Interviewer: What surface of the target does this binder cover?

Designer: A mostly helical patch on an EthD domain-containing protein from Marasmiaceae, where acidic side chains lie among serines, a proline and a leucine. The binder is a nanobody of 124 residues. Every structure and binding outcome here comes from a computational model judging predicted interfaces, and none is measured.

Interviewer: The target sequence is: MLFQKFYLLLMGAAAALASDCQEEAAPTWRTDRVRLAGVLKRKEGLTYEEFLTHWLSHGELFKTTNMSKSVLRYDEMPINGTISQMLKSTGALTFDGYDGIALFEGNSYDELLGVLSSPEHEEIIAPDEEKFLTRNATIIIPLDFATILDRDAE

The starting nanobody is: QVQLQESGGGLEQAGDSLRLSCAASGLTLSLATMGWFRQAPGKEREFVAYITGFEGRTYYTNSVKGRFTISRDNAKNTVYLQMNSLKPEDTAVYYCARLFRFSGGATVEDVDYWGQGTQVTVSS

Predicted structure:
């Protein structure tokens, strides 16, 4: 009787520990998380440094919105022009004509696409984007993913 | 300007059916997740159902599952709640809502736009 209760508690703890070690198990394509990328071209007439300054300010503005609450992770990833040029000099193909990638992660495409259809997007976010982006050049990429290696999570 | 306008509320007898409508303006439903909440007298506003915009998935609170059906007509920019087998416990003000967040249910904290509400009263 007491052994069965103790055994059940150990099985519960083992299940929790197995769940906590998920990054070491064989990865699978996630069905509980999705990503959406925006590939961004800066507005004509801006320097790269002006673009970066506007973009960071834009990220702070996004955080103040209600629609941002459905986003689990938002990264602003400028394309490094110096490194891109060095890679080209080795004969590698590089992604040209764009200046950065905005990456959003959320629980579903319905939630992330809901950000784009939010009235806040048209009222707050889109007008601010006009200050530093060529908005009609933005490419939207829906991305499924699996994390293969994440040493920082250890 | 986002406006959500409910209609179709009224006085019904237990066992009857009623369909609520929510007409949206300033918002395109085909990408929006829409839901219904209700508030009974003296109670907090509670989640009833939602339908997601892009994938059209539905979720219902347990007390209405099998009796209520949420749907939408994107051409009319309108969301519906078909309420069958009404019970006195369904008596409440029903609110149409836009959800920016949802995961197997919703709370009032997940709503960014509310309608004005429509009263449903179910007598025994």
């Amino acid at each position: 009787m007491l052994f069965q209760k103790f055994y059940l508690l150990l099985m519960g703890a083992a299940a929790a520990l197995a769940s906590d070690c998920q990054e070491e198990a064989a990865p699978t394509w996630r069905t509980d998380r999705v990503r959406l990328a925006g590939v961004l071209k800066r507005k004509e007439g801006l320097t790269y440094e002006e673009f970066l300054t506007h973009w960071l300010s834009h990220g702070e503005l996004f955080k103040t919105t209600n629609m941002s609450k459905s986003v689990l992770r938002y990264d602003e990833m400028p394309i490094n022009g110096t490194i891109s040029q060095m890679l080209k000099s080795t004969g590698a193909l590089t992604f040209d004509g764009y200046d950065g990638i905005a990456l959003f992660e959320g629980n579903s495409y319905d939630e992330l696409l809901g950000v784009l259809s939010s009235p806040e997007h048209e009222e707050i976010i889109a007008p601010d984007e006009e200050k530093f982006l060529t908005r009609n050049a933005t490419i939207i990429i829906p991305l499924d993913f699996a994390t293969i290696l994440d040493r920082d999570a250890e | 300007q986002v406006q959500l306008q409910e209609s179709g509320g009224g006085l019904e007898q237990a066992g009857d059916s009623l369909r609520l409508s929510c007409a949206a303006s300033g918002l395109t439903l085909s990408l929006a997740t829409m839901g219904w909440f209700r508030q009974a007298p003296g109670k907090e506003r509670e989640f009833v159902a939602y339908i997601t915009g892009f994938e059209g998935r539905t979720y219902y609170t347990n007390s209405v599952k099998g009796r209520f059906t949420i749907s939408r007509d994107n051409a009319k920019n309108t969301v519906y709640l078909q309420m069958n087998s009404l019970k006195p416990e369904d008596t409440a003000v029903y609110y149409c809502a836009r959800l920016f967040r949802f995961s197997g249910g919703a709370t009032v904290e997940d709503v960014d736009y509310w309608g004005q509400g429509t009263q449903v009263t179910v007598s025994s």

How do they meet?

Designer: Numbering sequentially along each chain, with no antibody scheme, the binder's CDR1 loop lies against target S117 and P119. CDR2 gathers around target D110, and CDR3 reaches target K69, E111 and P119, among others. Each variant is made from the best design so far, the reference, and compared with it.

Interviewer: Binder R98, in CDR3, hydrogen-bonds to the backbone of target G114 and rests against S118. Were the binder to carry R98Y, how would it fare?

Designer: Likely worse than the reference, by the prediction, so R98 stays. The model cannot place this variant reliably, which leaves no new contacts to read. A large, rigid ring may fit poorly where the flexible arginine reaches the helix backbone.

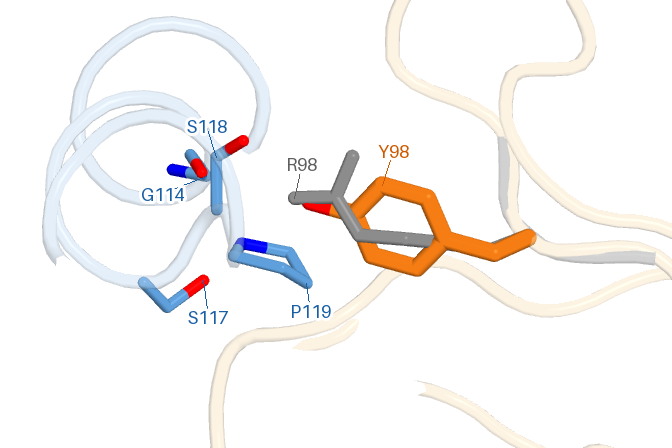
R98Y laid onto the earlier design's pose near target G114, S117, S118 and P119, with the old side chain gray, the new one orange and target residues blue. These views use one predicted model apiece and draw its polar contacts as dashes; the description keeps to bonds found in a majority of the models.

Interviewer: Binder L27, in CDR1, leans on target P119. Is it true that L27V would leave binding unaffected?

Designer: Yes, predicted binding is essentially unaffected. The shorter valine keeps no consistent contact with the target, which suggests that leucine's touch on the proline contributes little. The reference retains L27.

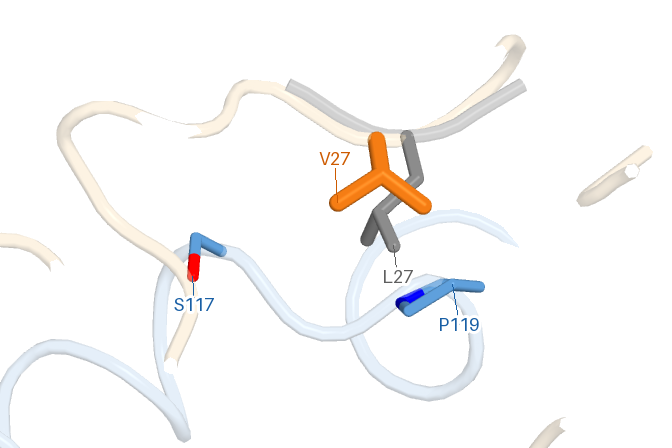
L27V beside target S117 and P119.

Interviewer: In CDR2, binder F54 touches target L113 and makes a backbone hydrogen bond to D110, while binder R98 meets target G114 and S118. Is F54Y together with R98H likely to hurt the interaction?

Designer: No, the pair is predicted to help, and both changes enter the reference. Y54 keeps the backbone bond and lies against target Y109, D110 and L113, whereas H98 only grazes target P119. Binder L31 gains contact with target L113 and binder R57 a hydrogen bond to target S108, while binder F102 loses its backbone bond to target E111. Tyrosine's broader packing could explain the gain, but neither change is seen alone, so neither can take the credit.

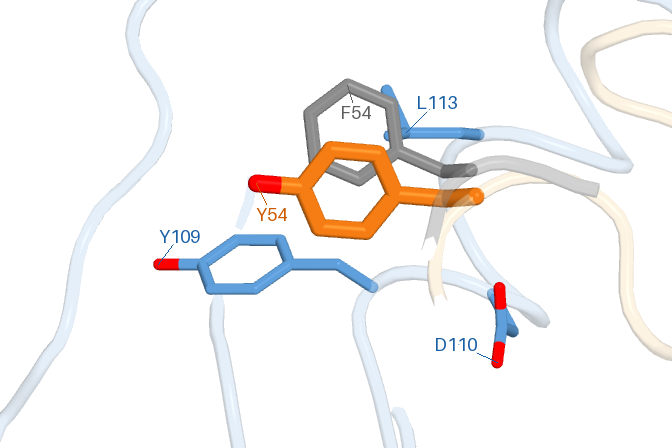
F54Y with target Y109, D110 and L113.

Interviewer: Binder G26, in CDR1, just brushes target P119. Characterise the binding outcome of G26V.

Designer: Impaired binding is predicted, so glycine remains. Valine reaches target E122, but binder Y54 stops packing against target D110 and binder R57 loses its bond to target S108. Glycine allows backbone shapes that valine resists, so the change may shift the loop and disturb how the binder sits.

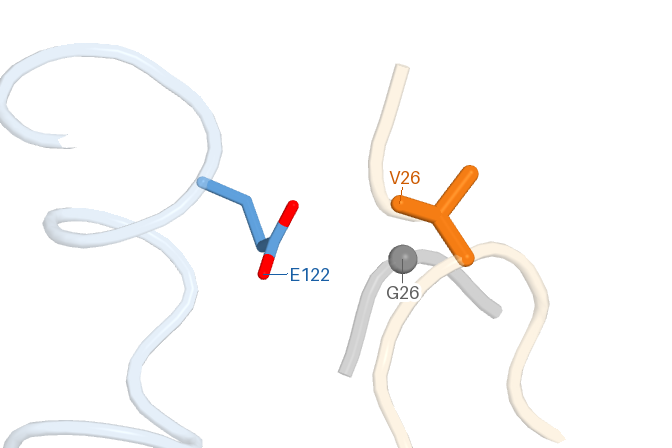
G26V near target E122, with the old binder laid onto the new pose.

Interviewer: Binder A32, also in CDR1, hardly reaches target S117. Imagine a version differing from the reference only by A32N. How would its affinity compare?

Designer: Its computed affinity is higher, and it becomes the reference. N32 sits against target S117 and hydrogen-bonds to its backbone. The small amide seems to supply both the reach and the polar partner that alanine's methyl group lacks.

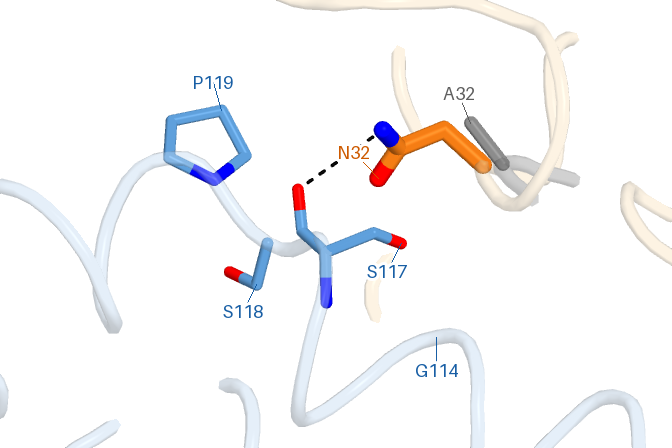
A32N with target G114, S117, S118 and P119.

Interviewer: Binder Y54 covers target Y109, D110 and L113, with a backbone bond to D110. Evaluate the effect of Y54R on affinity.

Designer: Modelled affinity decreases sharply, and Y54 stays. Arginine holds on to target L113 alone, and binder L31 loses that same leucine. CDR3 picks up contacts with target M67, S70 and E111, apparently without compensating. A positive charge near an aspartate sounds attractive, but this spot seems to prefer a ring's broad face.

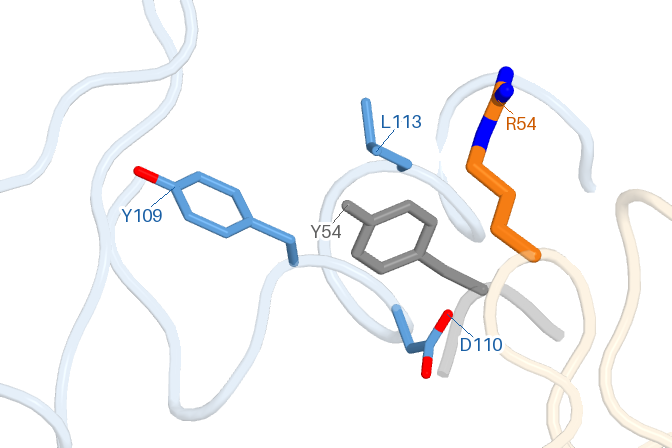
Y54R with target Y109, D110 and L113.

Interviewer: In CDR3, binder F100 lies against target N66 and K69, and binder R101 skims that lysine. How would a variant carrying F100I and R101N fare?

Designer: Far worse than the reference in the prediction, so neither is kept. No trustworthy bound arrangement emerges. Isoleucine may fail to cover the surface that the phenyl ring does, though the change at binder position 101 could matter too.

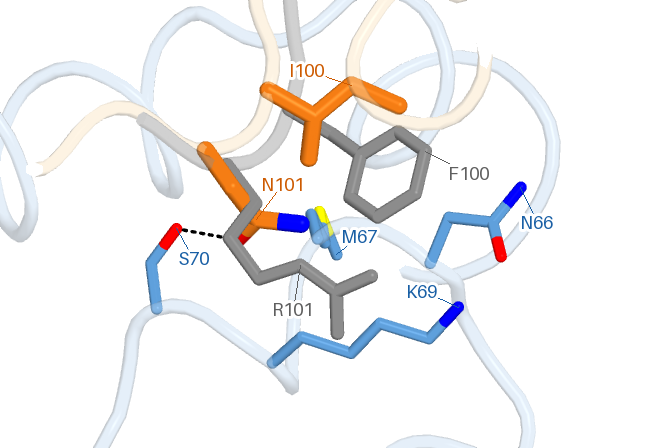
F100I and R101N near target N66, M67, K69 and S70.

Interviewer: Binder T52, in CDR2, touches and hydrogen-bonds to target D110, while binder F100 covers target N66 and K69. Would T52R with F100S leave binding unaffected?

Designer: No, binding is expected to drop steeply, and the reference stands. The binder's placement becomes uncertain. Arginine might crowd the threonine's small space, and serine offers little packing surface, but their effects cannot be separated.

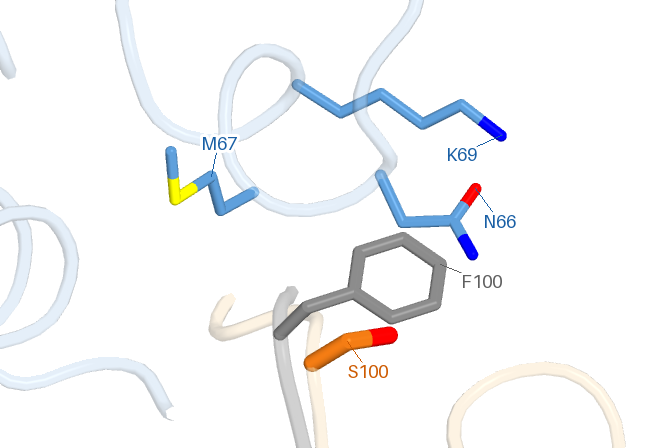
F100S near target N66, M67 and K69.

Interviewer: Binder E55, in CDR2, touches target D110 and makes a backbone bond to it, bringing like charges close. Binder Y113, in CDR3, rests on target P119. Are E55L and Y113W together likely to hurt?

Designer: Yes, the model expects them to hurt, and both are dropped. L55 keeps the bond and packing without the repulsion, and W113 still meets the proline. However, binder Y54 trades its packing on target Y109 and D110 for S117, and binder L31 loses target L113, although binder F102 regains its backbone bond to target E111. That rearrangement may outweigh any charge relief, and either change could cause it.

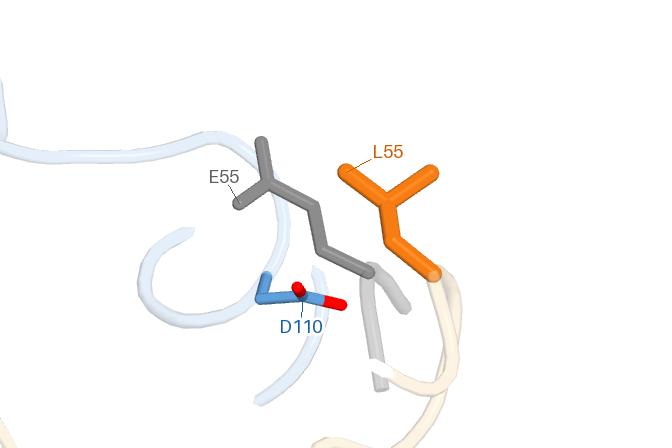
E55L beside target D110.

Interviewer: Binder T52 has its hydrogen bond and close contact with target D110. Characterise the outcome of T52Y.

Designer: Severely impaired binding, as modelled, so threonine stays. Tyrosine touches target D110 without the hydrogen bond. Binder Y54 loses target Y109 and its backbone bond to D110, and binder L31 loses target L113, while CDR3 gains contacts at target M67, K69 and S70. The ring is probably too bulky to let CDR2 settle around the aspartate.

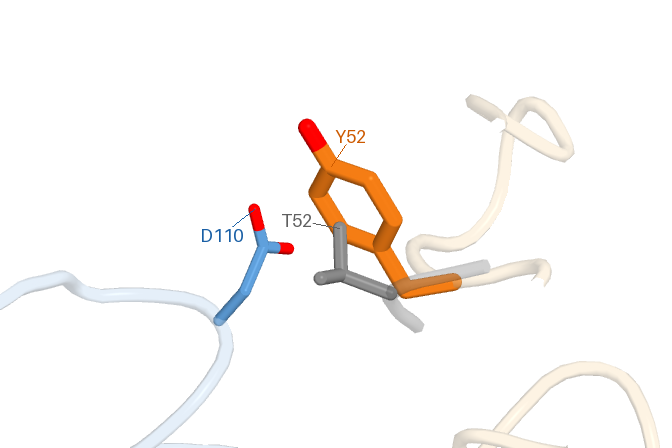
T52Y beside target D110.

Interviewer: Binder D112, in CDR3, sits near the like charge of target E120. Imagine D112Y as the only change. How would affinity compare?

Designer: Predicted affinity is much lower than the reference's, and D112 is retained. The tyrosine lies against target E120, but binder L31 loses target L113, and binder Y54 no longer packs against target Y109 or D110. Making room for the ring may displace the binder at a cost greater than the repulsion it removes.

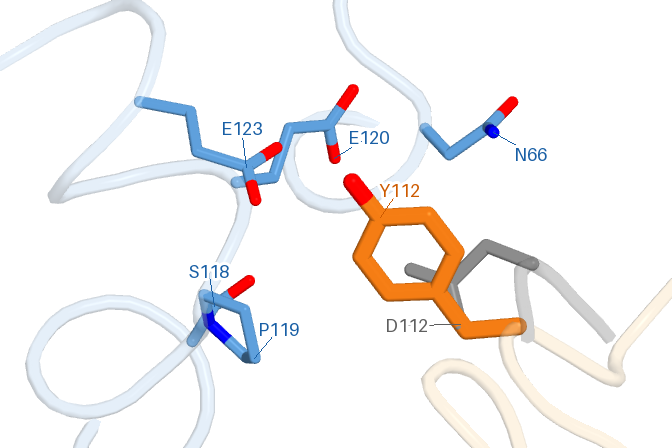
D112Y with target N66, S118, P119, E120 and E123.

Interviewer: Binder T52 and Y54 both bond to target D110, and the tyrosine also covers target Y109 and L113. Evaluate T52M combined with Y54D.

Designer: Computed affinity falls greatly, so neither carries forward. The model settles on no dependable pose. Methionine lacks threonine's hydroxyl, and aspartate replaces a ring with a negative charge beside target D110. Either or both could be responsible.

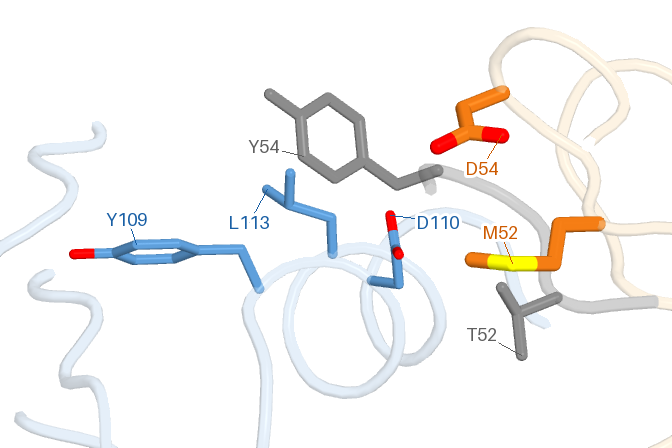
Y54D and T52M near target Y109, D110 and L113.

Interviewer: Binder L31, in CDR1, touches target L113 and S117, with a backbone bond to the serine. Were the binder to carry L31I, how would it fare?

Designer: It is predicted to fare far worse, so leucine stays. Isoleucine preserves the contacts with target S117 but misses L113. Binder Y54 also loses target Y109, while CDR3 gains target M67 and S70. The two side chains are isomers, so shape is the likely cause: branching nearer the backbone may spoil the fit against the target's leucine.

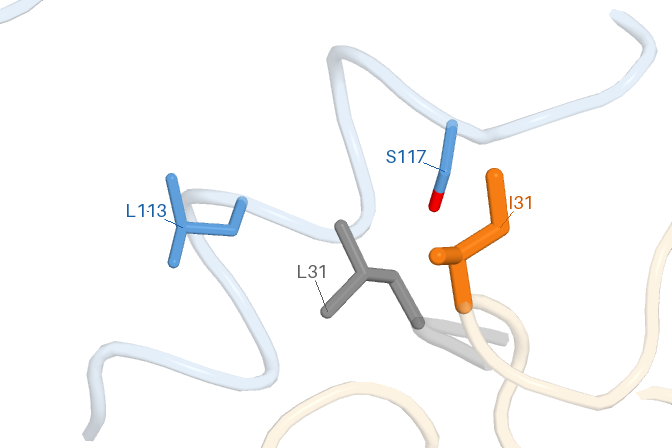
L31I with target L113 and S117.

Interviewer: In CDR3, binder F100 meets target N66 and K69, and binder F102 lies over target D110 and E111. Is it true that F100Y with F102R would leave binding unaffected?

Designer: No, predicted binding drops a long way, and both phenylalanines remain. The bound geometry is too uncertain for contacts to explain the loss. The added hydroxyl or the lost ring could be at fault, and offering arginine to the target's acids does not rescue the pair.

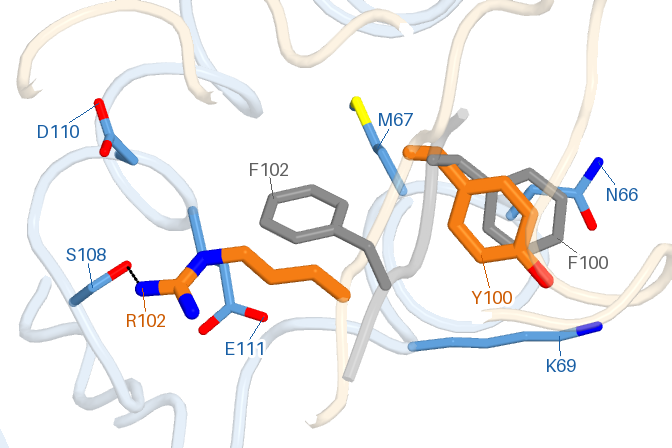
F100Y and F102R near target N66, M67, K69, S108, D110 and E111.

Interviewer: Binder N32 touches target S117 and bonds to its backbone, while binder M34, also in CDR1, has no lasting target contact. Is N32A with M34L likely to hurt?

Designer: Yes, it likely hurts, according to the model, and the reference is unchanged. A32 only grazes the serine, and L34 makes no regular contact either. Losing the hydrogen bond is a plausible cause, given the earlier result for A32N alone, although an internal effect of M34L cannot be excluded.

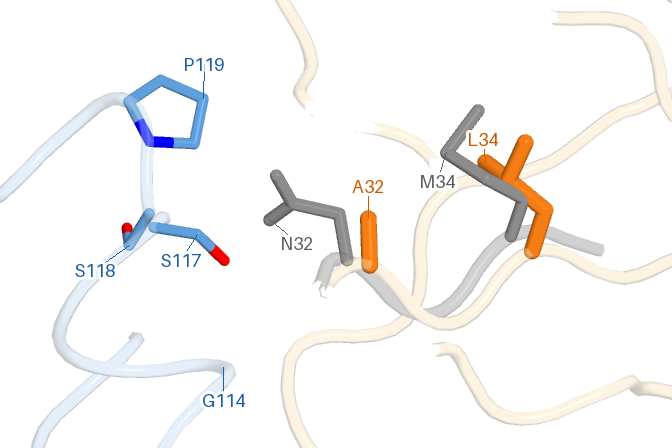
N32A and M34L with target G114, S117, S118 and P119.

Interviewer: Binder L27 still leans on target P119. Imagine a version differing only by L27M. How would its affinity compare?

Designer: Its predicted affinity is higher, making it the reference. M27 touches the same proline, so the contacts alone do not explain the gain. Since shortening to valine makes little difference, perhaps leucine touches only loosely and the longer, flexible methionine fits more closely.

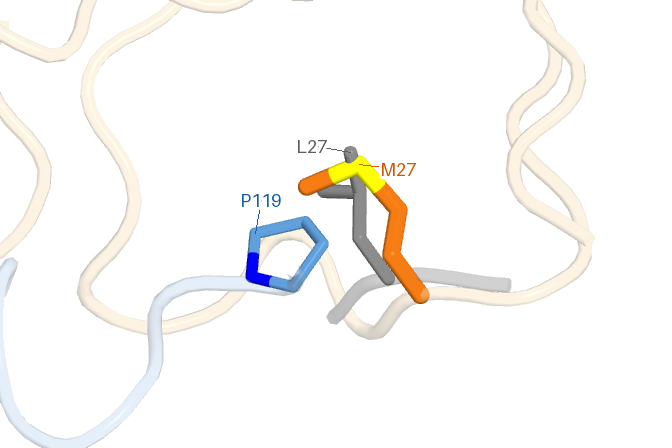
L27M beside target P119.

Interviewer: Which design comes out best overall?

Designer: The one carrying L27M, A32N, F54Y and R98H. It is predicted to bind far better than the start, and its interface is modelled with confidence.

Its sequence is: QVQLQESGGGLEQAGDSLRLSCAASGMTLSLNTMGWFRQAPGKEREFVAYITGYEGRTYYTNSVKGRFTISRDNAKNTVYLQMNSLKPEDTAVYYCAHLFRFSGGATVEDVDYWGQGTQVTVSS

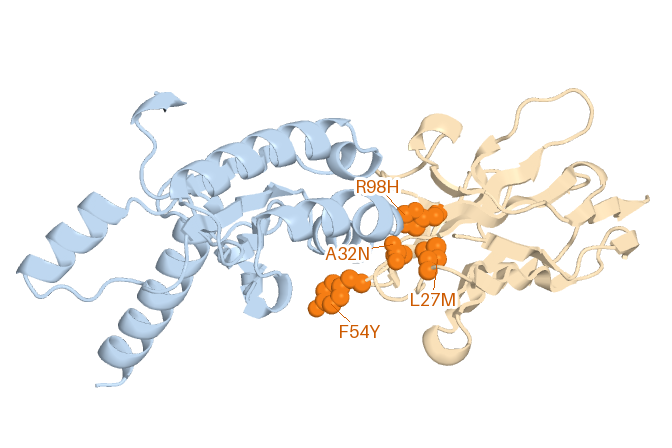
The whole final complex, with the target pale blue, the binder pale orange and the side chains that differ from the start as orange spheres.

Interviewer: What does this target want from a binder?

Designer: The predictions favor a close fit along the target helix from Y109 to S117. Around target D110, that means a small hydrogen-bonding side chain like binder T52 and an aromatic one like binder Y54, accompanied by a salt bridge from binder R57. In CDR1, they favor leucine at 31 to span target L113 and S117, and asparagine at 32 to bond to the serine's backbone.

Target P119 is surrounded by binder V2, M27, H98 and Y113, with methionine preferred at 27 and histidine supported only alongside F54Y. Binder Y113 also hydrogen-bonds to target E123. The predictions favor keeping binder F100 against target N66 and K69, and binder F102 over target D110 and E111, though that evidence comes from paired changes.

On the binder, they disfavor bulk at 52, charge at 54, valine at 26, isoleucine at 31 and tyrosine at 98 or 112. A new contact or the removal of a like charge is not expected to pay when the packing on target Y109, D110 and L113 loosens with it.